Scientist: The target is the uncharacterized protein MT0505 from Mycobacterium tuberculosis.

Target sequence: MTSSLPTVQRVIQNALEVSQLKYSQHPRPGGAPPALIVELPGERKLKINTILSVGEHSVRVEAFVCRKPDENREDVYRFLLRRNRRLYGVAYTLDNVGDIYLVGQMALSAVDADEVDRVLGQVLEVVDSDFNALLELGFRSSIQREWQWRLSRGESLQNLQAFAHLRPTTMQSAQRDEKELGG

Starting minibinder: MKEAVERFIELIKSDKATDEDYAEVALKYAEDPEGFRREAERRGREGFLSFFLIVYGDEYALRRKLNE

A model of the two together, with the target as the first chain:
């Protein structure tokens, strides 16, 4: 091995700090360097948590995308598989409970500031650009029911704002039209 | 499990809930996901459980992954 695990860990930490990325550390068993949990700021998925784990043979990259889809799983998985064809060094996969991750590895010998930036930039771009499509395929019914419920009951809409694009417009438009006409 | 689901419902109606509050509920969900789901279904909130995990599932997933 041309670089020690603590040395590779420090290279990654320095790269994150130079790029001014927020991160934290989480202890790992067996004397492994701590996992680095990087917060990537998206526009659609506002916080993309990406775990960097320095191992004996590579640095593992694991970004949480969303939990196991409730519905339309065949369509979701087809989307993921087709999307994977256009990715470089990362791929969508499922974990042991069916949650969706974007996963990749960096060879220890390839780790430097430019490679860290390149990998994290790709993670951010891919996950953020695909997030709404995945939600609409795998969680549409649940999101729409929650919108309808809160609108009909006058409950807070604060934690639905990230899904404003799934707000029912037909019911709102019909309701508004009736009010304006019958007035 | 009833208490955890009641807390979940309380949080989803609040505009004062923090990420830490949701993380605590996500941990209870992780202890028995099917039991949590059944209780949420009994209360008519199974759909919101899915919505909750879309929005706040990162905390649950991070803790699961980091403990592997």
């Amino acid at each position: 091995m041309t670089s020690s695990l603590p040395t590779v860990q420090r290279v990654i930490q320095n790269a994150l700090e130079v790029s001014q990325l927020k991160y934290s550390q989480h202890p790992r068993p067996g004397g492994a360097p701590p996992a680095l949990i990087v917060e990537l700021p998206g526009e659609r998925k506002l916080k993309i948590n990406t775990i960097l784990s320095v191992g004996e043979h590579s640095v593992r990259v694991e970004a949480f995308v969303c939990r196991k889809p409730d519905e339309n799983r065949e369509d979701v998985y087809r989307f993921l598989l087709r999307r994977n064809r256009r990715l470089y060094g990362v791929a969508y996969t499922l974990d042991n409970v069916g949650d969706i991750y974007l996963v990749g590895q960096m060879a220890l010998s390839a780790v430097d500031a430019d490679e860290v930036d390149r990998v994290l930039g790709q993670v951010l771009e891919v996950v953020d650009s695909d997030f709404n499509a995945l939600l609409e395929l795998g969680f549409r019914s649940s999101i729409q029911r929650e919108w309808q419920w809160r609108l009909s009951r006058g409950e807070s809409l604060q934690n639905l704002q990230a899904f404003a694009h799934l707000r029912p417009t037909t019911m709102q438009s019909a309701q508004r039209d009736e009010k304006e006409l019958g007035g | 499990m009833k208490e955890a689901v009641e807390r979940f419902i309380e949080l989803i109606k609040s505009d004062k809930a923090t990420d830490e509050d949701y993380a605590e509920v996500a941990l209870k969900y992780a202890e028995d996901p099917e039991g949590f789901r059944r209780e949420a279904e009994r209360r008519g909130r199974e759909g919101f459980l899915s919505f909750f995990l879309i929005v706040y599932g990162d905390e649950y997933a991070l803790r699961r992954k980091l403990n592997e």

Colleague: All structures and outcomes here are computed, and none has been tested experimentally.

Scientist: What do Gly47His and Lys65Trp do in the binder's fourth helix?

Colleague: The start has no reliable pose, so neither residue has contacts to assign. The mutant ranks about the same and is also unplaced. The start remains the current lead.

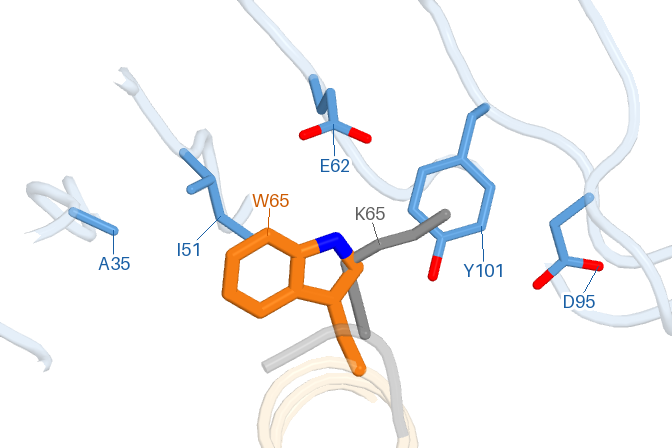
Lys65Trp near target Glu62 and Tyr101, with the old side chain gray, the new one orange and target residues blue. These views use one predicted model apiece and draw its polar contacts as dashes; the text goes by what most predictions agree on, which may be fewer bonds.

Scientist: And Ser50Tyr, in the same helix?

Colleague: Ser50's partners are likewise unknown. Predicted affinity hardly moves, and tyrosine is dropped, with still no dependable pose to interpret.

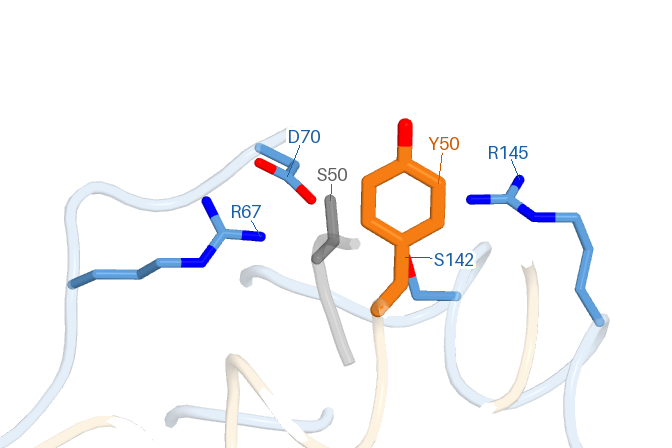
Ser50Tyr near target Asp70 and Ser142.

Scientist: What about Phe48Asp with Ser50His?

Colleague: This mutant ranks better and becomes the current lead. Asp48 forms salt bridges with target Arg150 and Arg153 and a hydrogen bond to Trp149, despite the nearby acidic Glu146. His50 hydrogen-bonds to target Asp70 and Ser142. These polar pairings probably position the helix, though neither change can be credited alone.

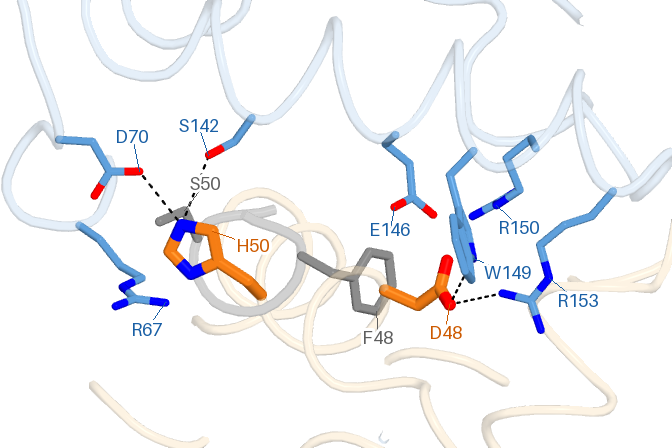
Phe48Asp and Ser50His with target Asp70, Ser142, Arg150 and Arg153.

Scientist: Further along that helix, Leu53Tyr and Ala61Gly?

Colleague: Leu53 rests against target Arg67, and Ala61 against Phe64. The ranking is essentially level, so neither is kept. Tyrosine still meets Arg67, while glycine, lacking the methyl group, only grazes Phe64.

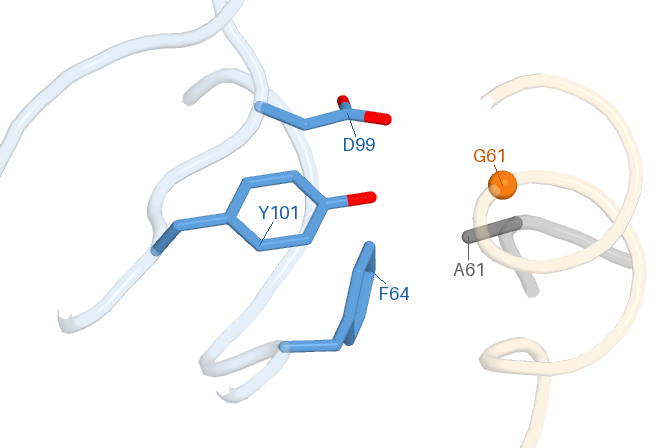
Ala61Gly beside target Phe64, Asp99 and Tyr101.

Scientist: What does reversing a loop charge with Lys16Asp do?

Colleague: Lys16 just brushes target Gln158. The change is computed to be neutral and is left out. Aspartate is equally peripheral, which may be why the charge matters little.

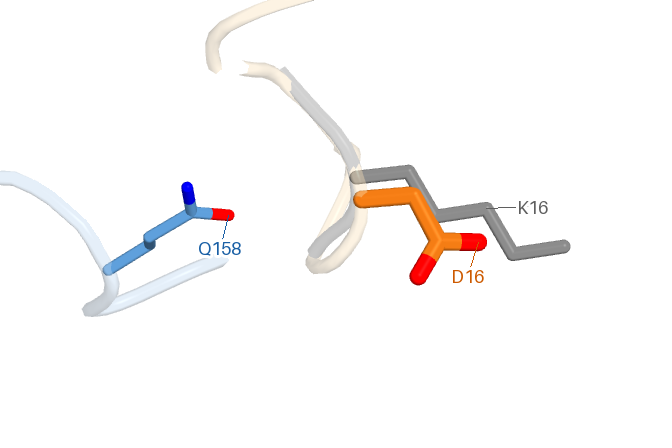
Lys16Asp beside target Gln158.

Scientist: And Tyr56Ser in the fourth helix?

Colleague: Tyr56 makes marginal contact with target Asn159. Expected affinity is similar, and tyrosine stays. Serine finds no lasting partner, suggesting the ring contributes little in this design.

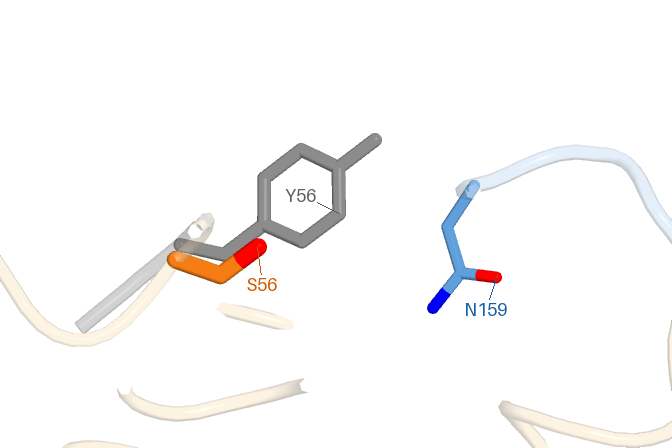
Tyr56Ser near target Asn159.

Scientist: How about Lys13Asn with Ile54Leu?

Colleague: Lys13, in the first helix, lies against target Glu155, and Ile54, in the fourth, against Leu135 and Phe139. The pair is expected to reduce affinity sharply and is rejected. The binder can no longer be placed reliably. Leucine's different branching may fit that hydrophobic patch poorly, but losing Lys13 could also be responsible.

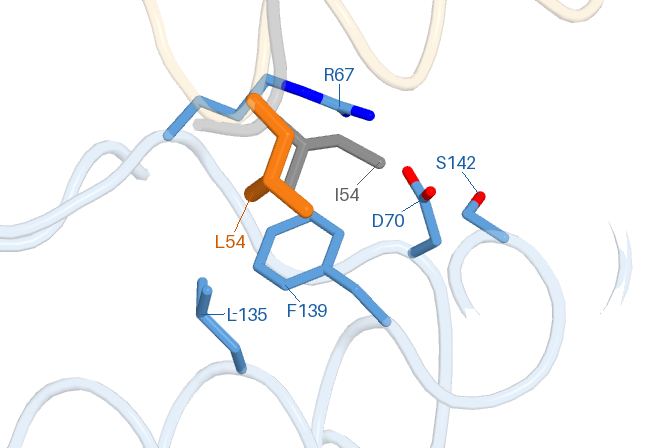
Ile54Leu with target Leu135 and Phe139.

Scientist: What happens with Ala23Tyr in the second helix?

Colleague: Ala23 has no consistent target contact. The mutant ranks far better and becomes the current lead. Tyrosine reaches target Leu46 and Lys47, probably covering nonpolar surface that alanine cannot. Elsewhere, binder Ile12 gains contacts with target Arg150 and Glu155, and a backbone hydrogen bond with Ser156.

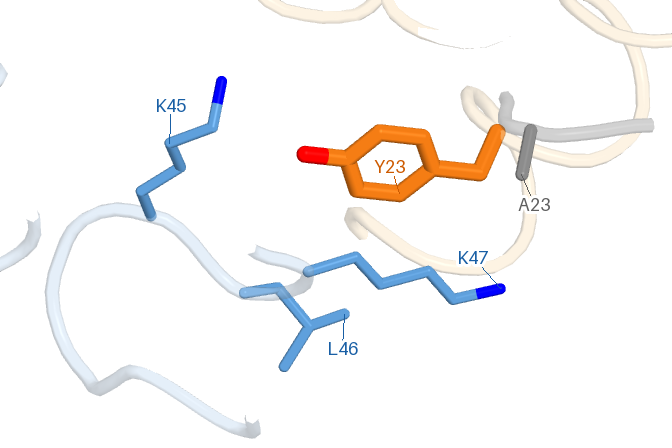
Ala23Tyr with target Lys45, Leu46 and Lys47.

Scientist: And Gly44Tyr, in the loop before the fourth helix?

Colleague: Gly44's backbone hydrogen-bonds to target Arg153. The change is computed to be strongly unfavorable, so glycine stays. No trustworthy pose remains, perhaps because the turn needs glycine's flexibility or has no room for a ring.

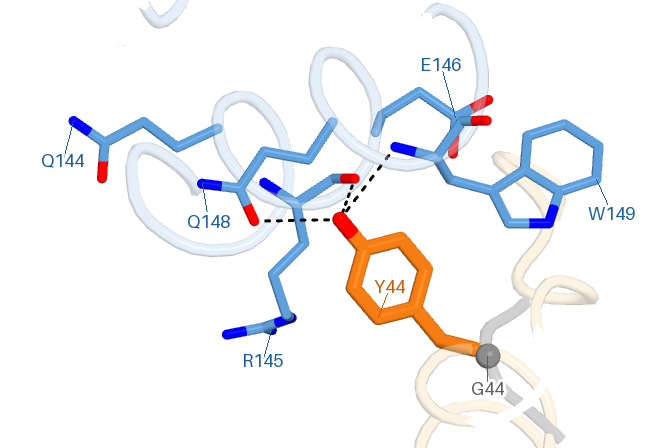
Gly44Tyr near target Glu146 and Trp149, with the old binder laid onto the new pose.

Scientist: What about Val55Leu in the fourth helix?

Colleague: Val55 skims target Phe131 and Leu135. Leucine is expected to enhance affinity slightly and joins the current lead. It settles against target Asn159, plausibly thanks to its longer reach.

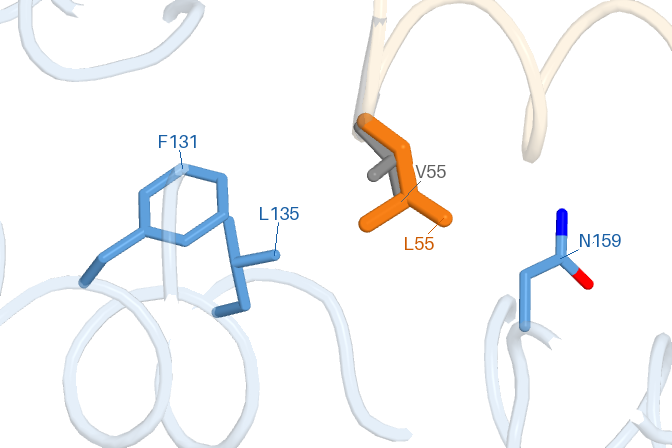
Val55Leu among target Phe131, Leu135 and Asn159.

Scientist: One turn along, Asp58Glu?

Colleague: Asp58 forms a salt bridge with target Lys45 and touches Phe64. The two designs rank about equally, so aspartate stays. Glutamate keeps both contacts and adds a hydrogen bond to target Asn49. The shared charge may matter more than length.

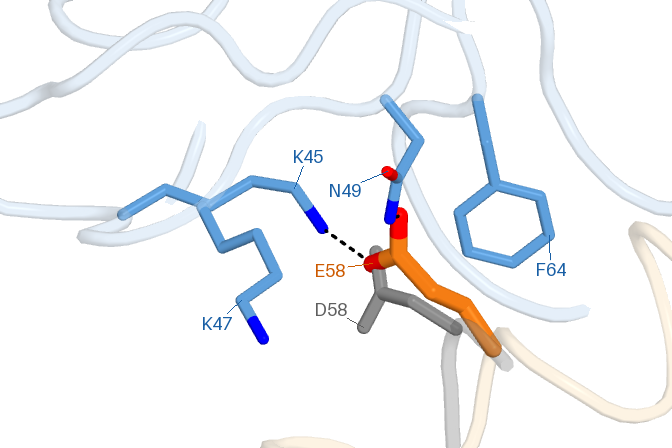
Asp58Glu with target Lys45, Asn49 and Phe64.

Scientist: How does Asp15His with Leu62Phe fare?

Colleague: Asp15, in a loop, hydrogen-bonds to target Ser156, while Leu62, in the fourth helix, sits on the target's strand residues Ile37 and Ile51. The mutant ranks worse and is set aside. His15 trades the hydrogen bond for contact with target Glu155, and Phe62 touches more of the sheet. Either the lost bond or crowding by the ring could explain it.

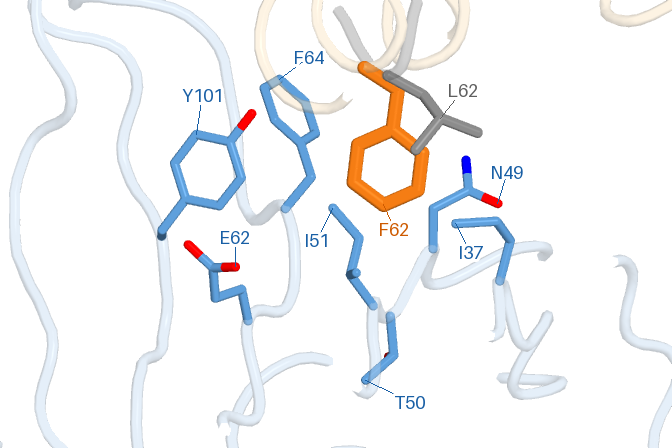
Leu62Phe with target Ile37, Asn49, Ile51 and Phe64.

Scientist: And Ile12Val in the first helix?

Colleague: Ile12 contacts target Arg150 and Glu155, and its backbone bonds to that of Ser156. Predicted affinity holds steady, and isoleucine is retained. Valine preserves these interactions, so the extra carbon seems dispensable.

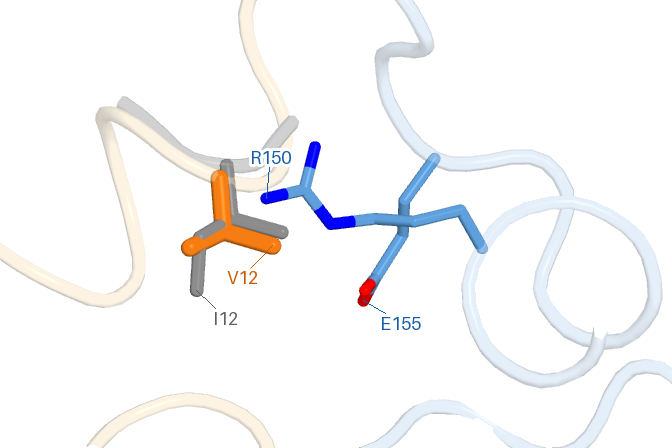
Ile12Val beside target Arg150 and Glu155.

Scientist: What about Tyr22Trp with Arg45Tyr?

Colleague: Tyr22, in the second helix, leans on target Asn159. Arg45, opening the fourth, pairs with target Glu155, though close to the positive Arg153. Together the changes are computed to be very unfavorable and are discarded. Trp22 scarcely reaches Asn159, and Tyr45 meets target Glu146 and Trp149 instead. Those contacts apparently cannot replace the salt bridge and lost packing, including binder Tyr23 on target Lys47.

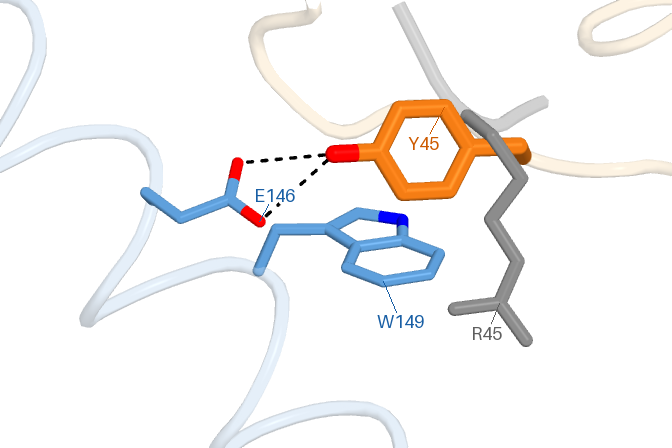
Arg45Tyr near target Glu146 and Trp149, with the old binder laid onto the new pose.

Scientist: And Arg43Tyr with Asp48Thr?

Colleague: Arg43, in the third helix, has no regular partner. Asp48 bridges to target Arg153, near the acidic Glu146 and Glu155. This pair is expected to reduce affinity, so the current lead stands. Tyr43 finds no partner either, and Thr48 hydrogen-bonds to Glu146. The missing salt bridge is a likely cause, though the changes are not separated.

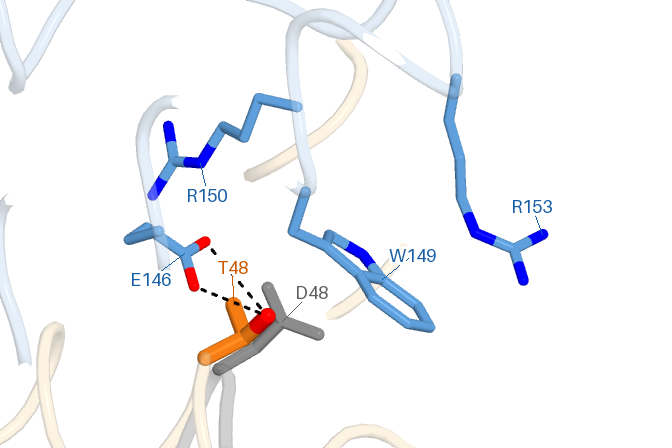
Asp48Thr with target Glu146, Trp149, Arg150 and Arg153.

Scientist: Which design is best overall?

Colleague: The one carrying Ala23Tyr, Phe48Asp, Ser50His and Val55Leu. It ranks far better than the start, with a confidently predicted interface.

Its sequence: MKEAVERFIELIKSDKATDEDYYEVALKYAEDPEGFRREAERRGREGDLHFFLILYGDEYALRRKLNE

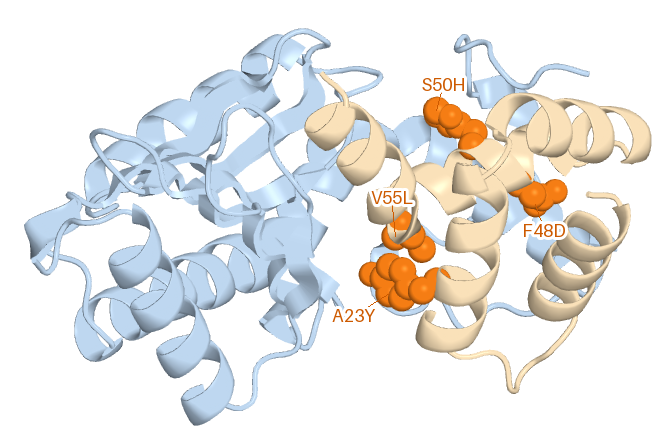
The whole final complex, with the target pale blue, the binder pale orange and side chains differing from the start as orange spheres.

Scientist: So what does this target want from a binder?

Colleague: The predictions favor a fourth helix mixing polar and hydrophobic side chains. Its polar contacts include Asp48 with target Arg153, His50 with Asp70 and Ser142, Arg45 with Glu155, and either acid at position 58 with Lys45. Its hydrophobic residues include Phe51 on target Ile143 and Leu160, Ile54 on Leu135 and Phe139, Leu55 on Asn159, and Leu62 on Ile37 and Ile51. In the second helix, a tyrosine at 23 reaching target Lys47 gives the clearest single predicted gain.

They argue against replacing Gly44 with a bulky ring. Less certainly, since these come as paired changes, they also disfavor leucine at 54, larger rings at 22 or 62, and losing the charges at 13, 15, 45 or 48.